Designing a minibinder against a U-box domain-containing protein

A glutamine on one of the target's helices stands out at this site, a polar side chain set among leucines and valines. The target is a U-box domain-containing protein from Pentapetalae, possibly just one domain of it, and the binder is an 84-residue miniprotein. All structures and binding changes here come from computation on predicted interfaces, not from measurement.

Target sequence: MLMWSHGRREREKASGFVGMGLVPLLLDIIVEGNKGICEKALGVLDVVCDSEEGKESARSDALTVPLVVKKILRVSELGTEFSVSILWKVVVGGNEGRVVEALELGAFQKLLVVLQVGCGEGTKDKVTELLKLMNAYRDKLDCFDSSMGFKFKQIKRP

Starting binder: MDKEAVELLAKFARIVEPGAKIFYEDGRLKLEAKFNDNVLIIEILDDGFRLTYYDKDSNIWFSIKLTYEEVKDMVDIYEEKLEE

A model of the two together, with the target as the first chain:
């Protein structure tokens, strides 16, 4: 048989590694690893999800959404950024079932906390897009607008 | 006013940061946290909370109603983070 081993010839090609089960392997590492290992595995998974094959593999794996949501705010600042980025890639433009699943797992509350503790501008954009998407399924949105359309009464002195 | 709601807001204030302010306005207890040009306000309602977020750089704002359980989850998330 003349079939190529994807692992040997395609070490430098991410799509070959995805075909050999890279995503399930990364998810297993994320489950079992300490914070340092987990952060690195999340970083690799984030890059893998830039490819269509990697994204499709992550979307089809039942563990992706639960693990990624669980890791938000639990690994490191980078771990949170990677987790948000992966969730965004899997959920945005994808199956509505993944949005509902993330909601049921408490992702909405975690993302609100991420906004408060602070994150990079790219991560902030992804968080707010995810919140907007998830809020549509919560049926609780009063107003969501990209303008300065609300009023706060702020205490300037006590 | 629900004592459990006030206790949750107080926990939120201590966790969020030293610069968070709790105040009364129009008979409602509120927490305000500012960071950079962003503002987060949580106010106690009769049957939950209202969270308002403003992000000047992104030109995004929203105001949403949260259940008691949703805010409790946020507090629990903070507390778990601090314990590690």
């Amino acid at each position: 048989m003349l079939m190529w081993s994807h692992g040997r010839r395609e070490r430098e090609k991410a799509s070959g590694f995805v075909g050999m089960g890279l995503v399930p392997l990364l998810l297993d590492i994320i489950v079992e690893g300490n914070k340092g290992i987990c952060e690195k595995a999340l970083g690799v998974l984030d890059v893998v999800c830039d490819s269509e094959e990697g994204k499709e593999s992550a979307r089809s794996d039942a563990l992706t959404v639960p693990l990624v949501v669980k890791k938000i705010l639990r690994v490191s600042e980078l771990g949170t950024e990677f987790s948000v980025s992966i969730l965004w890639k899997v959920v945005v433009g994808g199956n509505e079932g993944r949005v509902v699943e993330a909601l049921e797992l408490g992702a909405f509350q975690k993302l609100l906390v991420v906004l408060q503790v602070g994150c990079g501008e790219g991560t902030k954009d992804k968080v707010t897009e995810l919140l907007k998407l998830m809020n549509a399924y919560r049926d609780k949105l009063d107003c969501f607008d990209s303008s300065m359309g609300f009023k706060f009464k702020q205490i300037k002195r006590p | 006013m629900d004592k459990e709601a006030v206790e949750l807001l107080a926990k939120f204030a201590r966790i969020v940061e030293p610069g968070a302010k709790i105040f009364y306005e129009d008979g409602r207890l509120k927490l305000e946290a500012k960071f950079n040009d962003n503002v987060l306000i949580i106010e106690i309602l009769d049957d939950g909370f209202r969270l308002t977020y403003y992000d000047k750089d992104s030109n995004i704002w929203f105001s949403i109603k949260l259940t008691y359980e949703e805010v409790k989850d946020m507090v629990d998330i903070y507390e778990e983070k601090l314990e590690e």

The glutamine is target Q116, and in the starting model binder V16, F35, L40 and Y78 gather around it. The binder's second helix lies along target Q109, L112 and V113, while its fourth and fifth strands cover target F108, L112 and L115. Salt bridges to target K35, R74, K124 and R138 line the edges. Each variant is made from the working design, the best so far, and compared with it. Replacements always refer to the binder.

Variant 1 combines K65S and D73L. Binder K65, on strand 5, only grazes target R138, while D73, on helix 2, hydrogen-bonds to target Q109 and rests against it. After these replacements, the binder is predicted to hold the target more loosely than the starting design, which stays the working design. The complex cannot be modelled reliably, so the new contacts are unknown. Leucine cannot make the aspartate's hydrogen bond, a plausible cost, though K65S may also contribute.

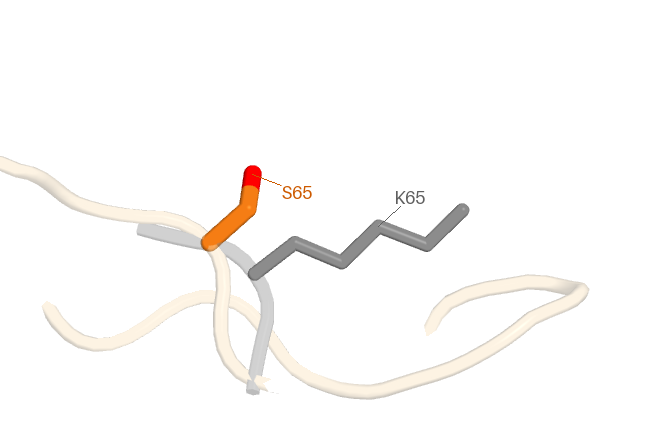
K65S in close-up, with the old side chain gray and the new one orange; target residues, blue in these views, are too distant to be drawn here. Only one of the repeated predictions is pictured each time, with dashes for its possible hydrogen bonds; the text goes by what most predictions agree on, which may be fewer bonds.

Variant 2 makes S63A and K81Y. Binder S63, on strand 5, has no consistent partner, and K81, on helix 2, lies against target L73. The binder bearing both is expected to stick to the target better, and it becomes the working design. Y81 keeps target L73 and also reaches V117, while A63 just brushes target F144. Binder Y78 loses its hydrogen bond to target Q116. An aromatic ring spanning two hydrophobic side chains is the likelier source of the gain, but neither replacement is tested alone.

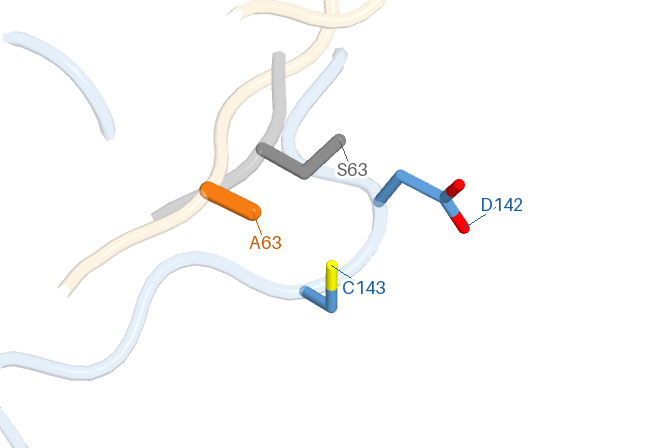
S63A, with target D142 and C143.

Variant 3 is E84Q. The binder's last residue, E84, forms salt bridges with target K35 and R74. Carrying E84Q, the modelled complex appears more stable, so the replacement joins the working design. Q84 gives up both salt bridges but lies against target R74 and hydrogen-bonds to it and to the backbone of target L73. Elsewhere, binder F62 gains contact with target L131, and E80 stops resting on target R74. An amide can donate as well as accept hydrogen bonds, which may suit this loop better than exposed charge pairs that compete with water.

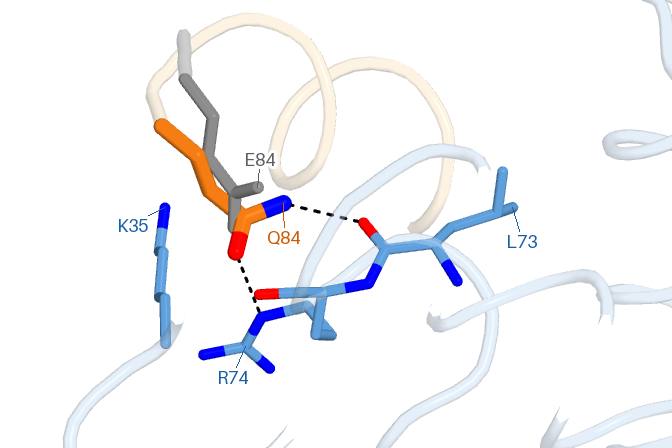
E84Q beside target K35, L73 and R74.

Variant 4 brings together F12Q, A63Y and Y78I. Binder F12, on helix 1, touches target Q116, and A63 skims target F144 and M148. Y78, on helix 2, covers target V113, Q116 and V117. It would seem that these replacements leave predicted affinity much lower, and they are dropped. No dependable binding geometry emerges. Removing the two rings around target Q116 could hollow out the interface, and tyrosine may crowd position 63, but these effects cannot be separated.

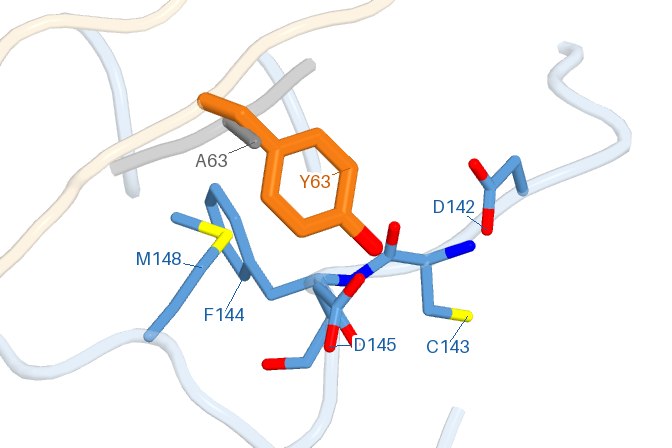
A63Y near target F144, D145 and M148, with the variant laid onto the earlier design's pose.

Variant 5 carries N59D, L66I and M74E. On strand 5, binder N59 makes no lasting contact and L66 touches target L112. M74, on helix 2, nestles against target Q109, L112 and V113. This variant loses a great deal of predicted affinity, so the working design stands. Its placement on the target is uncertain. The main suspect is M74E, since a charge is costly to bury against leucine and valine, though the other replacements may add to the loss.

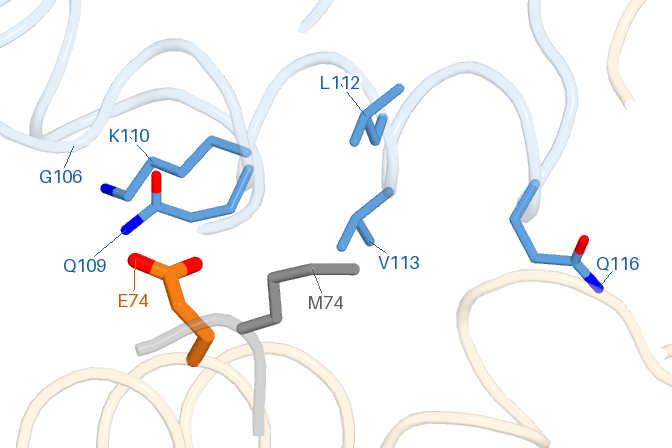
M74E among target Q109, L112, V113 and Q116.

Variant 6 makes L40V, L66Y and D73A. Binder L40, on strand 3, meets target Q116, L66 meets target L112, and D73 hydrogen-bonds to target Q109. With these replacements, the binder is computed to grip the target far more loosely than the working design does, and none is kept. The model offers no trustworthy arrangement. Valine has less reach, tyrosine may be too bulky beside target L112, and alanine cannot supply the side-chain hydrogen bond. Any of these could matter.

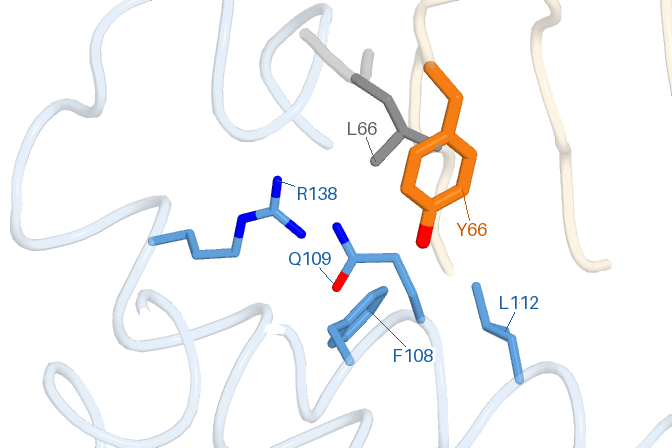
L66Y, with target F108, Q109, L112 and R138.

Variant 7 is M74Q alone, at the methionine that contacts target Q109, L112 and V113. The binder bearing it is predicted to stick far worse than the working design, and it is set aside. The complex no longer settles into a credible structure. Glutamine is uncharged and close to methionine in size, so the loss suggests that this spot needs a nonpolar side chain. That would also fit the result with glutamate in variant 5.

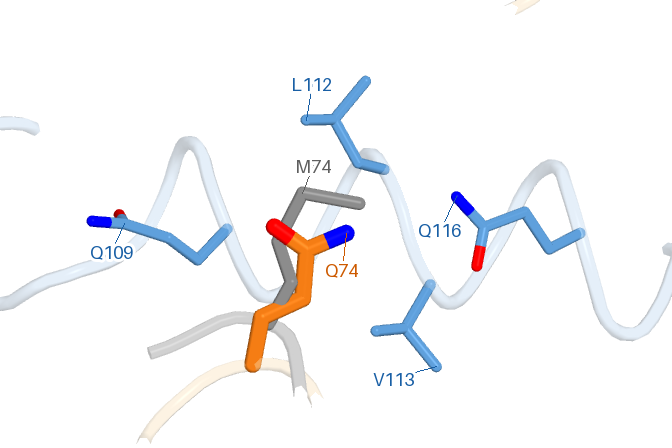
M74Q facing target Q109, L112, V113 and Q116.

Variant 8 pairs A63D with Y81L. Binder A63 lightly touches target F144 and M148, and Y81 spans target L73 and V117. Carrying this pair, the predicted complex appears much less stable, and the working design is unchanged. L81 keeps target L73 but misses V117, and binder Q84 no longer leans on target R74. Binder D63 and W61 form backbone-to-backbone hydrogen bonds with target K151 and K153 respectively, and I64 gains contact with target L112. These additions evidently do not compensate. The smaller side chain at 81, a charge near the target's hydrophobic loop residues, or both may be responsible.

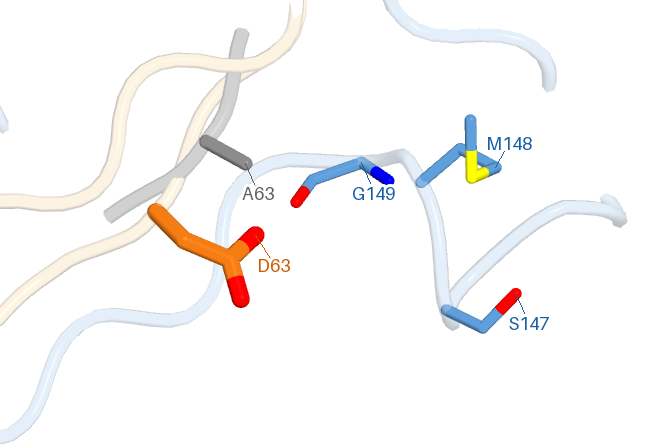
A63D alongside target S147, M148 and G149.

Variant 9 combines F12H, E70Q and I77Y. Binder F12 touches target Q116. On helix 2, E70 contacts target Q109 and forms a salt bridge with R138, while I77 sits against target Q109, K110 and V113. These replacements seem to leave computed affinity lower, and they are not carried forward. The binder moves on the target. H12 hydrogen-bonds to target Q116, but Q70 lacks the salt bridge and Y77 misses target V113. Binder Q84 also loses its hydrogen bond to the backbone of target L73. These losses probably outweigh the gains, which include a salt bridge from binder D57 to target K124 and contact between binder W61 and target I155.

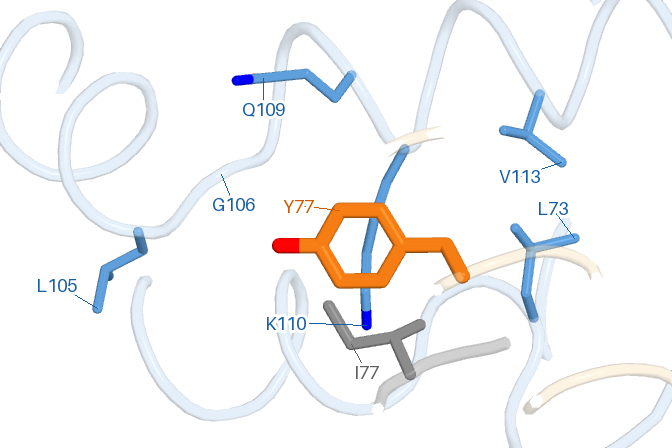
I77Y near target Q109, K110 and V113.

Variant 10 makes Y53F and W61V. Binder Y53, on strand 4, rests on target L115, and W61, on strand 5, lies over target G149. The variant suffers a large loss of predicted affinity and is discarded. In a shifted complex, F53 still meets target L115, but V61 only grazes target T128 and K132. Binder D55 loses its contact and salt bridge with target K124, which instead hydrogen-bonds to binder N38. Either replacement could have unseated this edge of the sheet.

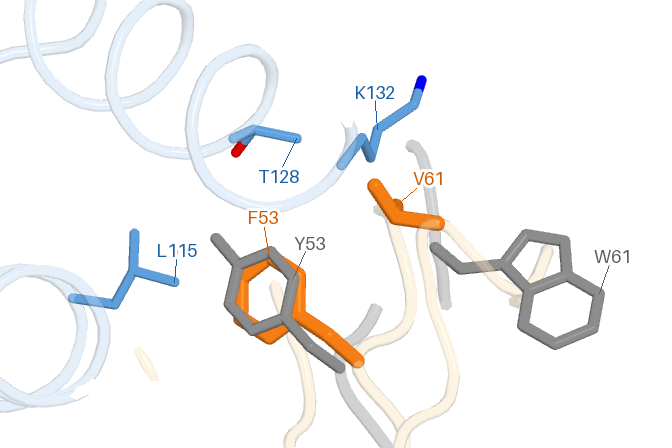
W61V and Y53F with target L115, T128 and K132, the old binder laid onto the new pose.

Variant 11 is F35V. Binder F35, on strand 2, leans against target Q116. After F35V, the binder is expected to hold the target about as tightly as the working design, which remains in place. V35 makes the same contact, so the phenyl ring probably adds little here.

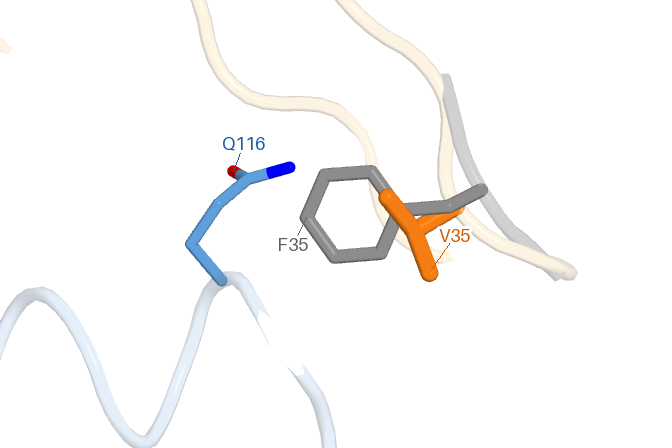
F35V next to target Q116, with the old binder laid onto the new pose.

Variant 12 takes Y53F alone, removing just the hydroxyl from the ring that touches target L115. The binder bearing it sticks far worse in the prediction, and it is not kept. The binder repositions, with F53 now on target L112 and binder F35 on target L115. Binder L40 leaves target Q116, and D55 no longer rests against target K124. This replacement could therefore account for the loss in variant 10 by itself. The hydroxyl may help set the binder's orientation, but Y53 shows no hydrogen bond to the target, so the contacts do not explain why.

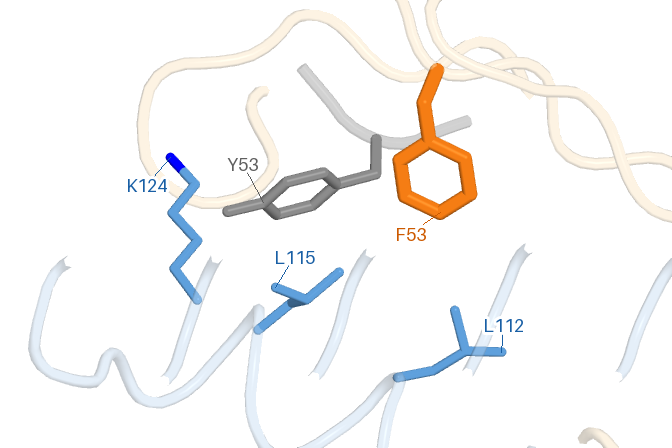
Y53F with target L112, L115 and K124.

Variant 13 carries D47E, Y53V and M74A. Binder D47, in a loop, has no regular partner. Y53 contacts target L115, and M74 contacts target Q109, L112 and V113. With all three replacements, the modelled complex appears far less stable, and the working design stands. No convincing structure is found. Valine and alanine are nonpolar but small, and they probably leave gaps at two positions already shown to be sensitive, though the share of each is unknown.

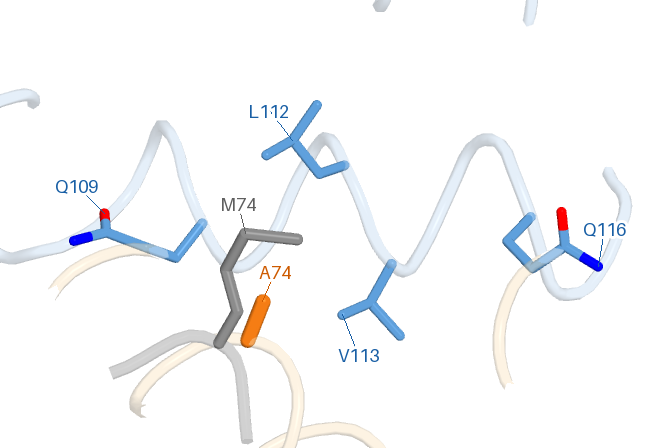
M74A opposite target Q109, L112, V113 and Q116.

Variant 14 pairs W61L with F62M on strand 5. Binder W61 lies over target G149, and F62 sits among target L112, L115, L131, F144 and F150. It would seem that the pair leaves predicted affinity lower, so it is dropped. The binding geometry changes, leaving L61 just within reach of target K132 and M62 against target L131 and K132. Binder L66 picks up target F108, but L40 loses target Q116 and D55 stops resting on target K124. Methionine probably fills the hydrophobic hollow less well than a flat ring, although the missing tryptophan may count too.

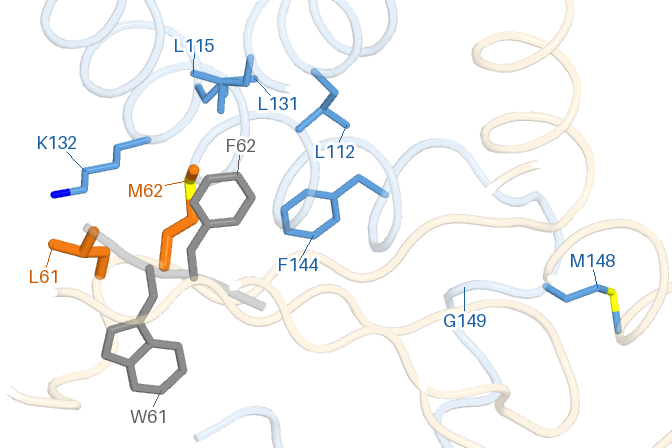
F62M and W61L with target L112, L115, L131, K132, F144 and G149.

Variant 15 combines F35H, N36Q and K65P. Binder F35 touches target Q116, and N36, in a loop, has no stable contact. In the working design, K65 lies against target D142 and hydrogen-bonds through its backbone to target R138. This variant gains predicted affinity and becomes the working design. H35 rests on target V117 and hydrogen-bonds to its backbone, while Q36 remains unengaged. P65 keeps the backbone bond to target R138 and contacts target M148. Binder W61 also gains target I155, and I64 gains target L112. Histidine offers a hydrogen bond that neither phenylalanine nor valine can, and proline presents a rigid nonpolar surface to the methionine. Either may help, but neither is isolated.

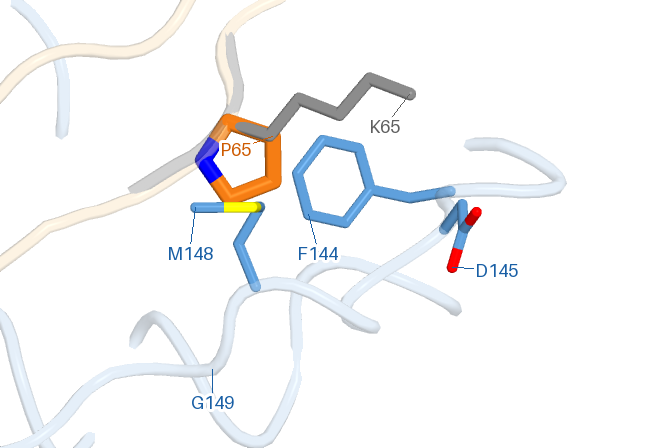
K65P near target F144, D145, M148 and G149, with the old binder laid onto the new pose.

Variant 15 is the best design overall, carrying F35H, N36Q, S63A, K65P, K81Y and E84Q. It is predicted to bind far better than the starting design, and its interface is modelled with confidence.

Final binder: MDKEAVELLAKFARIVEPGAKIFYEDGRLKLEAKHQDNVLIIEILDDGFRLTYYDKDSNIWFAIPLTYEEVKDMVDIYEEYLEQ

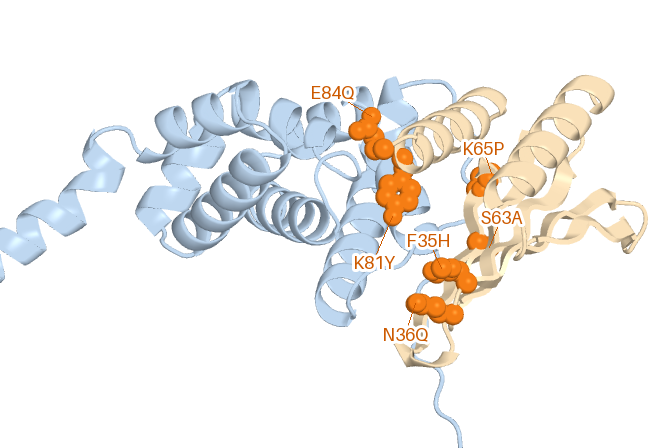
The whole final complex, with the target pale blue, the binder pale orange and the side chains that differ from the start as orange spheres.

The predictions favor close hydrophobic cover of target L112, V113, L115 and V117. The clearest requirements are a long nonpolar side chain at binder 74, supplied by methionine, and tyrosine at binder 53, where even phenylalanine fares much worse. Evidence from combined replacements also supports keeping binder W61, F62, L66, I77 and Y78, with a ring at 81 to span target L73 and V117.

Around that core, the predictions favor well-placed polar groups: binder H35 at the backbone of target V117, D73 at target Q109, and D55 and E70 opposite target K124 and R138. A neutral glutamine at binder 84 is preferred to glutamate, even beside target R74. The best design also has a small residue at binder 63 and proline at 65, facing the target loop around M148. The changes to avoid are polarity or charge at binder 74, loss of the hydroxyl at 53 and, less certainly, smaller side chains in the core or bulk or charge at 63.